# Antibody substitutions against ribosomal protein uL23

The target is large ribosomal subunit protein uL23: MNTAQATKIIIRPYITEKTFALIEKDARICFIVDTESNKNMIKEAIKTLYEEDAIDINTARTISGKKAFVKFETVEKARDLATKIGML

The starting antibody Fv, numbered sequentially along each chain: VH: QVQLVQSGAEVKKPGSSVKVSCKASGGSFRYHVTHWVRQAPGQGLEWMGGIFTLWDKTDYNQRFKGRVTITADESTSTAYMELSSLRSEDTAVYYCARLHVFYLEGDDGDYWGQGTLVTVSS VL: DIVMTQTPLSLSVTPGQPASISCRSSQSVVDPTGVNKLHWYLQKPGQSPQLLIYFASNRYSGVPDRFSGSGSGTDFTLKISRVEAEDVGVYYCMQADGITLTFGQGTKLEIK

The predicted pose of the binder on its target:
Amino acid sequence: MNTAQATKIIIRPYITEKTFALIEKDARICFIVDTESNKNMIKEAIKTLYEEDAIDINTARTISGKKAFVKFETVEKARDLATKIGML
Amino acid sequence: QVQLVQSGAEVKKPGSSVKVSCKASGGSFRYHVTHWVRQAPGQGLEWMGGIFTLWDKTDYNQRFKGRVTITADESTSTAYMELSSLRSEDTAVYYCARLHVFYLEGDDGDYWGQGTLVTVSS
Amino acid sequence: DIVMTQTPLSLSVTPGQPASISCRSSQSVVDPTGVNKLHWYLQKPGQSPQLLIYFASNRYSGVPDRFSGSGSGTDFTLKISRVEAEDVGVYYCMQADGITLTFGQGTKLEIK
């Protein structure tokens, strides 16, 4: 998967107080993802864009779009990625 | 509802320090940035710095770096701003603020303290 | 270091007439997700600042629809379609980037 394909899957981070709190609680970052994506596509896109391994992915369809709650190996890795992508 | 209540006005001599407090009530303190903004008489708004409580991460306006220290006490939901080596041009109203725009999807609201007048005179 | 430059610095307007305030940044205020991190505040005499417009064009809760924001990148405008007496005060653009804030110099609006 190339970067162009991956950016069509991972659209943007979804940042609220509640989703930001998931970084500390569960090493998770919430993304808005393509509505036709599945967990395997999301996992591959995360690896392509950020060079990180998603160890678990939950998805939900909402009024804001399709959300992916992506778990990383450690809280520290999730924090570092959140900082890198402009969440803080 | 979030409310920010600041400590009272102070009169200081040149060369001394001042420490202004900002107590937050209602809502979360841990997941927010407390900003400090001052305004000298007849002048515009000037950002001094801010602290993200969760990570104990600060940022400062370079014009104040070395004279300003910003801290937060999570147990009392209180942020502090200390300005040292005071001069007459530091006479200003000092505000604390928590901004609606901190999170990309927005926050609960935009909140400002009542302001603290610090007067520096001989 | 980002610089926010407002024009004009002072504006005198006949009630019922439109007003326009410009804000120019020395660097793009667009974040990695494509959001313009540019906001507008009003400080009425004797009051704390109050948010009017956030992310360039969104009206904050309770702000009348005669206020509108536009622009992108480095060039932004606040418009008041019909100025009212209650609109007097100083208008600031502000860039917020994580913890860092940068204010413009302010534009004082007065009634003629």

Every structure and effect on binding described here comes from computation rather than measurement.

## The VH loops around target Ile15 and Phe20

What happens with VH F102I and VL G98P together? VH Phe102 rests on target Leu88, which VL Gly98 only grazes.

Prediction: Computed binding is essentially unchanged, and the starting design remains the current lead. VH Ile102 brushes target Gly86 and VL Pro98 meets Thr83, while VH His32 loses its hydrogen bond to target Glu17. Gains and losses may cancel.

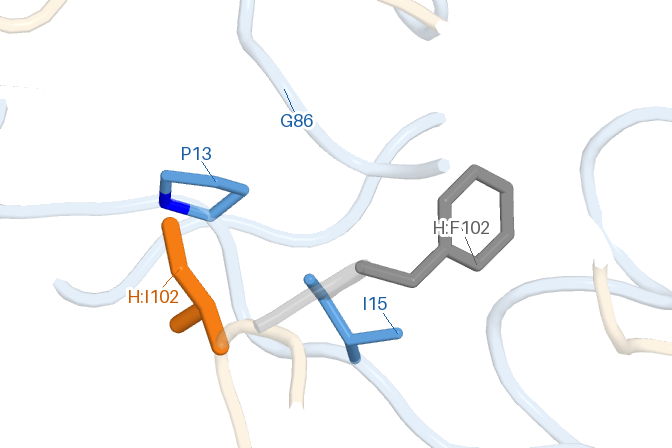
VH F102I near target Pro13, Ile15 and Gly86, with the old binder overlaid on the new pose (old side chain gray, new orange, target blue). Each close-up shows one of several predicted models, with close polar atoms joined by dashes; a bond that most other predictions lack is treated as absent in the text.

How does VH Y103L with E105F fare? VH Tyr103 touches target Ile15, Thr16, Glu17 and Phe20. VH Glu105 lies along target Tyr14 to Thr16, sharing a backbone hydrogen bond with Ile15.

Prediction: The calculation disfavors this candidate. VH Leu103 finds no stable partner, and VH Phe105 meets target Thr16, Glu17 and Phe20 without the backbone bond. That loss may matter, but the two effects cannot be separated.

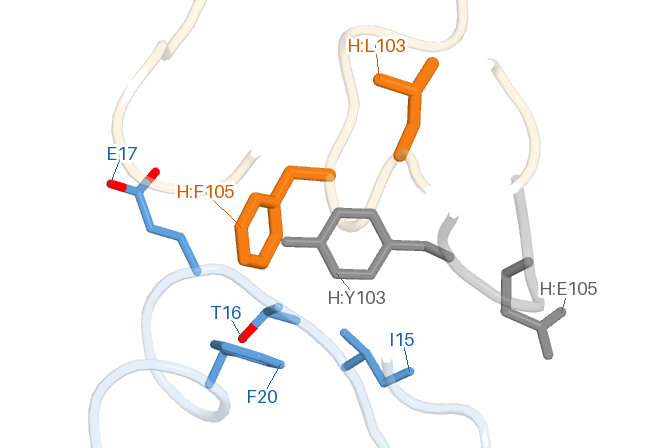
VH Y103L and E105F with target Ile15, Thr16, Glu17 and Phe20, the old binder overlaid on the new pose.

What does VH F52N do? VH Phe52 sits against target Phe20 and Leu88.

Prediction: Predicted affinity falls sharply. The candidate cannot be placed reliably, so its contacts are unknown. A small polar amide probably cannot replace a ring against two hydrophobic side chains.

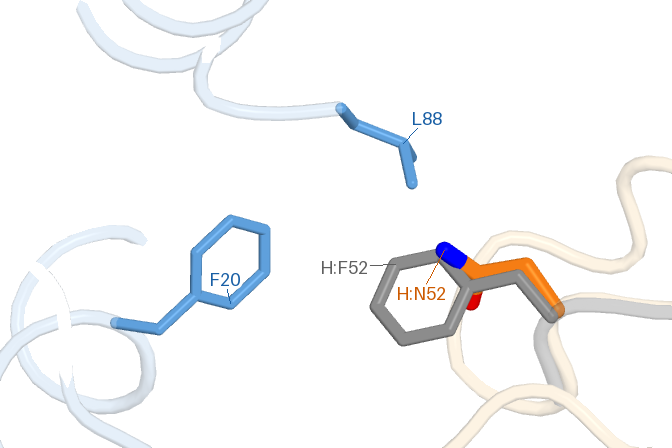
VH F52N, overlaid on the earlier pose, with target Phe20 and Leu88.

What about VH H32Y with E105V? VH His32 hydrogen-bonds to target Glu17, and VH Glu105 follows target Tyr14 to Thr16.

Prediction: Computed binding goes down. The pose shifts, VH Tyr32 makes no lasting contact, and VH Val105 keeps only target Thr16. Losing the hydrogen bonds to target Glu17 and Ile15 is a plausible cause.

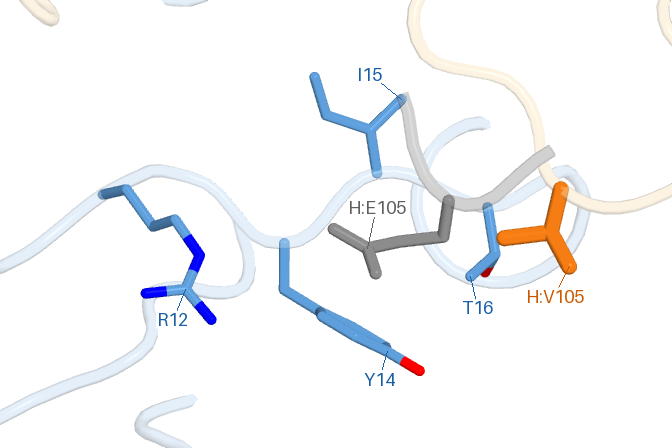
VH E105V with target Arg12, Tyr14, Ile15 and Thr16.

What follows from VH L104M? VH Leu104 leans on target Ile15.

Prediction: Predicted affinity rises greatly, and this candidate becomes the current lead. VH Met104 reaches both target Ile15 and Phe20. In a shifted pose, VH Tyr31 also meets target Phe20, and VH Val33 and Val101 meet target Leu88. The flexible, unbranched side chain may let these hydrophobic surfaces settle together, outweighing the loss of contact between VH His32 and target Glu17.

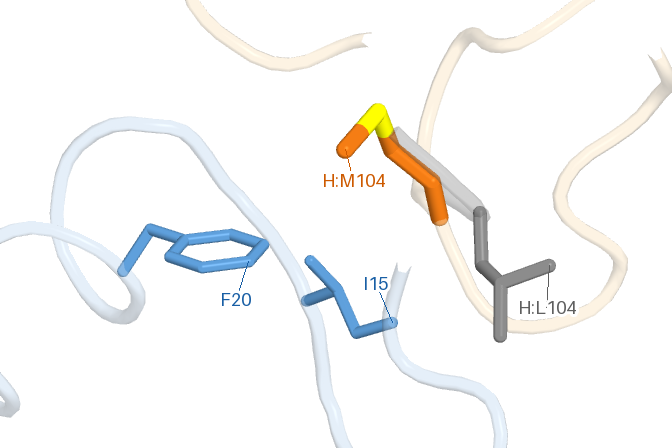
VH L104M with target Ile15 and Phe20.

How does VH F52Y with M104F compare? VH Phe52 touches target Phe20 and Leu88, while VH Met104 spans target Ile15 and Phe20.

Prediction: The pair is predicted to impair binding severely. VH Tyr52 retains both partners, but VH Phe104 keeps only target Ile15. A hydroxyl in hydrophobic surroundings or a poorly seated ring could be responsible, and neither is tested alone.

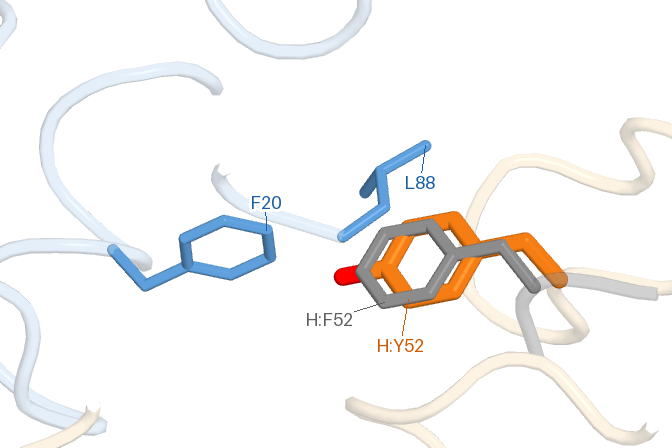
VH F52Y with target Phe20 and Leu88.

What comes of VH M104W with VL K37R? VH Met104 contacts target Ile15 and Phe20, and VL Lys37 skims target Ile85 and Gly86.

Prediction: The calculation favors this candidate, so both substitutions join the current lead. Each new residue keeps its predecessor's partners. VH Tyr103 gains a backbone hydrogen bond with target Ile15 and contact with Gly86, and VH Val101 reaches target Met87. The loop may be better seated, though neither substitution can take sole credit.

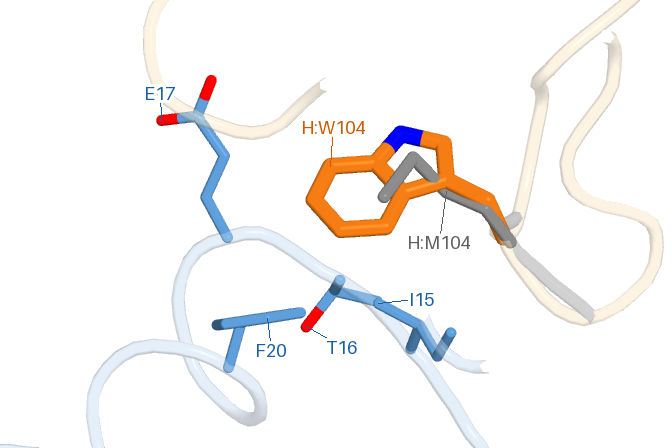
VH M104W with target Ile15, Thr16, Glu17 and Phe20.

## CDR-L1 near target Tyr50 and Ile85

What is the effect of VL T33W? VL Thr33 only lightly touches target Thr7, Ile11, Tyr50 and Ile85.

Prediction: Predicted affinity falls. VL Trp33 spreads over target Ile10 to Pro13, Phe31 and Ile85, but VH Tyr103 loses its backbone bond and VL Pro32 leaves target Lys84. The bulky ring may gain its contacts at the expense of more useful ones.

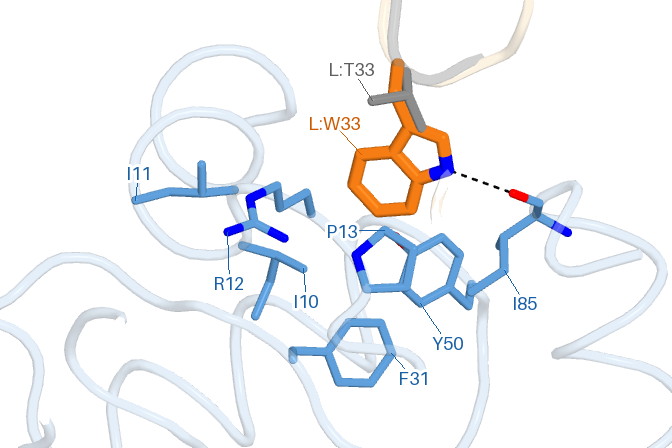
VL T33W with target Ile10 to Pro13, Phe31, Tyr50 and Ile85, the old binder overlaid on the new pose.

Where does VH W104F with VL P32I rank? VH Trp104 covers target Ile15 and Phe20, and VL Pro32 lies against target Tyr50, Lys84 and Ile85.

Prediction: Computed binding stays about level, and the current lead stands. VL Ile32 keeps the same partners, while VH Phe104 meets target Ile15, Thr16 and Glu17. Phenylalanine seems tolerable here, which casts suspicion on VH F52Y in the earlier pair, although the backgrounds differ.

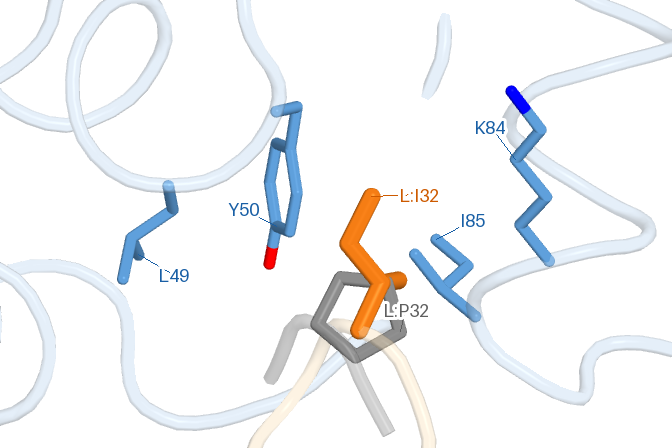
VL P32I with target Leu49, Tyr50, Lys84 and Ile85.

And VL P32I alone? The proline again starts against target Tyr50, Lys84 and Ile85.

Prediction: The calculation shows no clear preference, so proline stays. Isoleucine preserves those contacts, suggesting that either nonpolar side chain fits. As in the previous candidate, VH Tyr103 loses its backbone bond, so that loss alone need not lower predicted affinity.

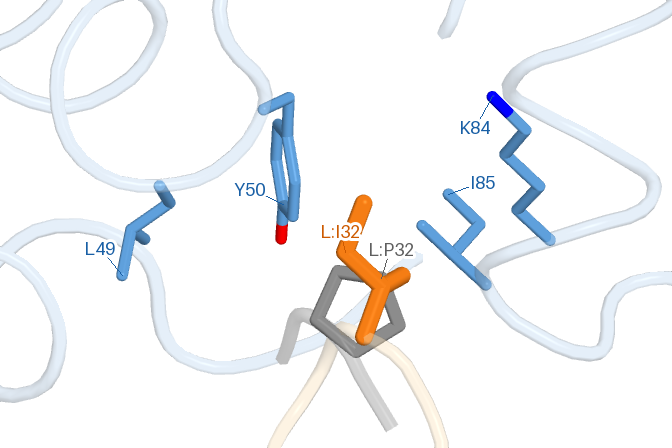
VL P32I beside target Leu49, Tyr50, Lys84 and Ile85.

## The VH loops from the target's C-terminus to Glu24

What does VH V101Q change? VH Val101 touches target Met87 and Leu88.

Prediction: Predicted affinity hardly moves, and valine is retained. VH Gln101 contacts target Ile15 and Met87 and hydrogen-bonds to the backbone of Gly86, Met87 and Leu88. These bonds may merely repay the cost of stripping water from the amide.

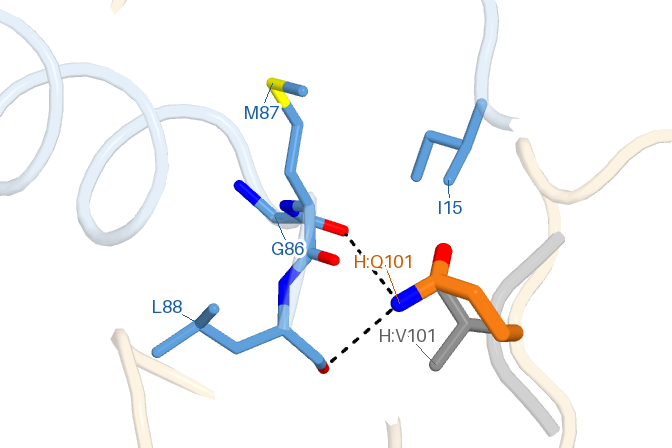
VH V101Q with target Ile15, Gly86, Met87 and Leu88.

How does VH W55A fare? VH Trp55 lies against target Phe20, Arg79 and Leu88 and hydrogen-bonds to Glu24.

Prediction: Computed binding goes down steeply. Alanine just brushes target Arg79, and a new salt bridge from VH Arg30 to target Glu24 does not compensate. The indole probably suits this site by combining a broad face with a hydrogen-bond donor.

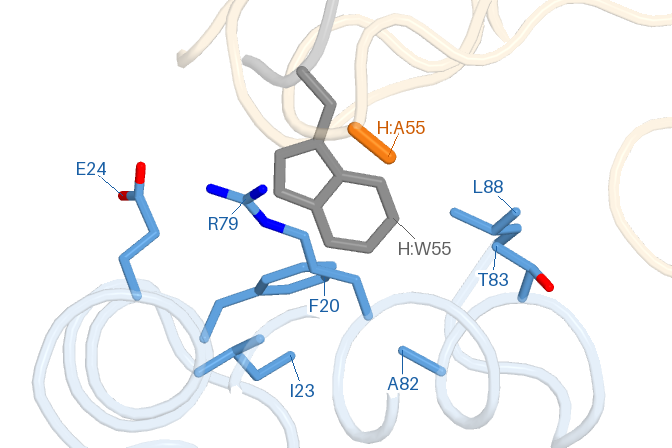
VH W55A with target residues including Phe20, Glu24, Arg79 and Leu88.

What happens with VH W104L? VH Trp104 rests on target Ile15 and Phe20.

Prediction: This substitution is strongly disfavored by the calculation. Leucine keeps only target Ile15, VH Val101 leaves target Met87, and VH Tyr103 loses its backbone bond and contact with target Gly86. Leucine's short, branched shape may support the loop less well than methionine or an aromatic ring.

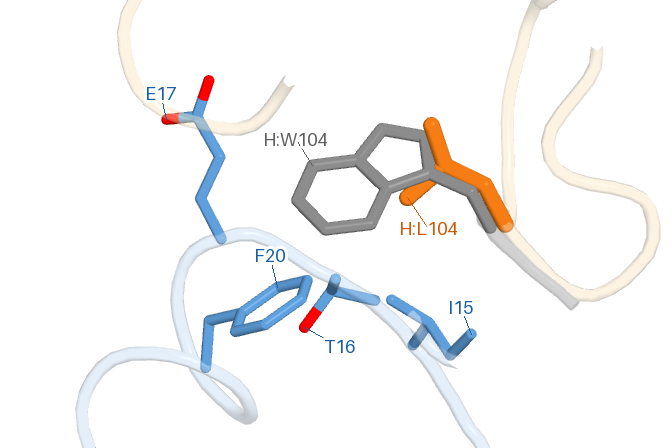
VH W104L with target Ile15, Thr16, Glu17 and Phe20.

What about VH F29I with F102P? Neither phenylalanine touches the target consistently in the current lead.

Prediction: The pair is predicted to improve binding, and both substitutions are carried forward. Neither new residue makes lasting contact, while VH Val101 leaves target Leu88 and VH Trp104 leaves target Phe20. The contacts do not explain the gain, though altered loop shape or stiffness might.

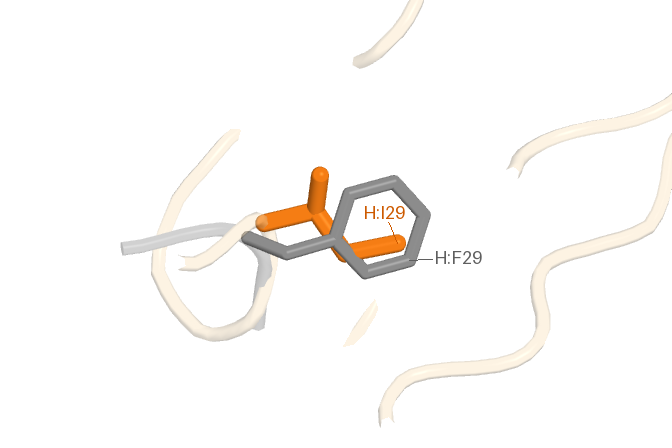
VH F29I, with no target residue close enough to draw.

How does VH W55Y with VL G98L compare? VH Trp55 contacts target Phe20, Glu24, Arg79 and Leu88, and VL Gly98 grazes target Thr83.

Prediction: Predicted affinity falls a long way. VH Tyr55 keeps target Arg79 and the hydrogen bond to Glu24 but loses Phe20 and Leu88. VL Leu98 meets target Thr83 and Lys84. Lost hydrophobic coverage would fit the VH W55A result, though the VL substitution may contribute.

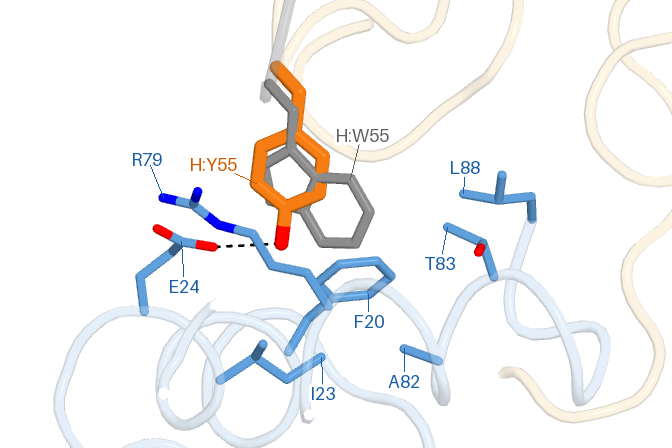
VH W55Y with target residues including Phe20, Glu24, Arg79 and Leu88.

What follows from VH L54F with Y103Q? VH Leu54 touches target Phe20. VH Tyr103 contacts target Arg12, Pro13, Ile15 and Gly86, with a backbone bond to Ile15.

Prediction: Computed binding goes down, leaving the current lead in place. VH Phe54 adds target Glu24, but VH Gln103 retains only target Pro13 and Ile15, without the backbone bond. Removing the ring may be the cost, although the pair does not isolate it.

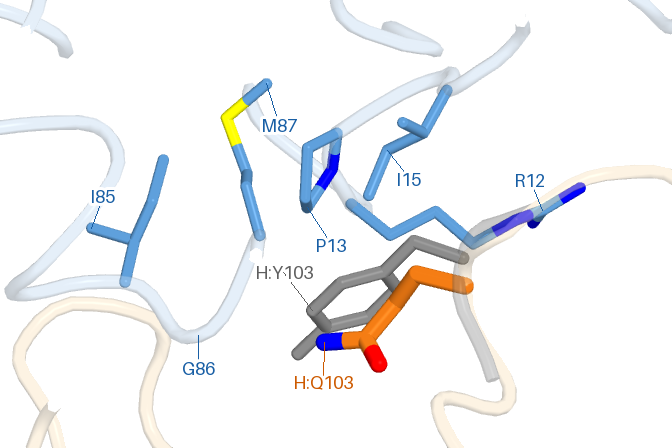
VH Y103Q with target residues including Arg12, Pro13, Ile15 and Gly86.

## The whole interface

The best candidate carries VH F29I, F102P and L104W with VL K37R, and is predicted to bind far better than the start: VH: QVQLVQSGAEVKKPGSSVKVSCKASGGSIRYHVTHWVRQAPGQGLEWMGGIFTLWDKTDYNQRFKGRVTITADESTSTAYMELSSLRSEDTAVYYCARLHVPYWEGDDGDYWGQGTLVTVSS VL: DIVMTQTPLSLSVTPGQPASISCRSSQSVVDPTGVNRLHWYLQKPGQSPQLLIYFASNRYSGVPDRFSGSGSGTDFTLKISRVEAEDVGVYYCMQADGITLTFGQGTKLEIK

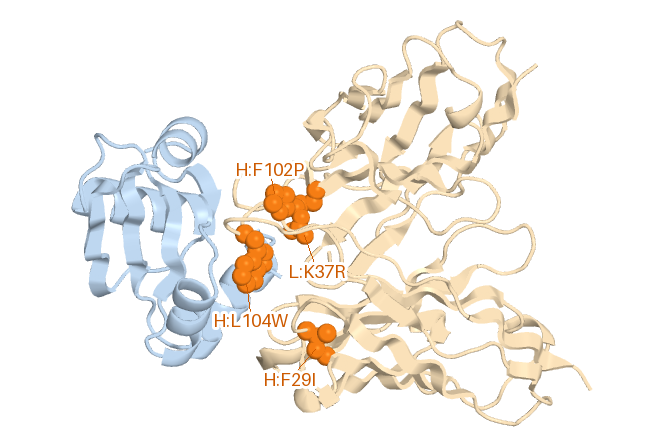
The final complex, with the target pale blue, the binder pale orange and side chains that differ from the start as orange spheres.

The predictions favor hydrophobic coverage of target Phe20 and Leu88 by VH Phe52 and Trp55, the latter also hydrogen-bonding to target Glu24. Beside target Ile15, they prefer tryptophan or methionine to leucine at VH 104, and tolerate phenylalanine in one background. They also favor keeping VH Tyr103 and Glu105, whose backbones bond to target Ile15, though both are changed only in paired substitutions.

There is modelled latitude at VH 101, for valine or glutamine, and at VL 32, for proline or isoleucine. The calculations argue against a small polar residue at VH 52, a smaller side chain at VH 55 and a bulky ring at VL 33. Overall, they favor a well-seated hydrophobic core with backbone pairing beside it over simply adding contacts.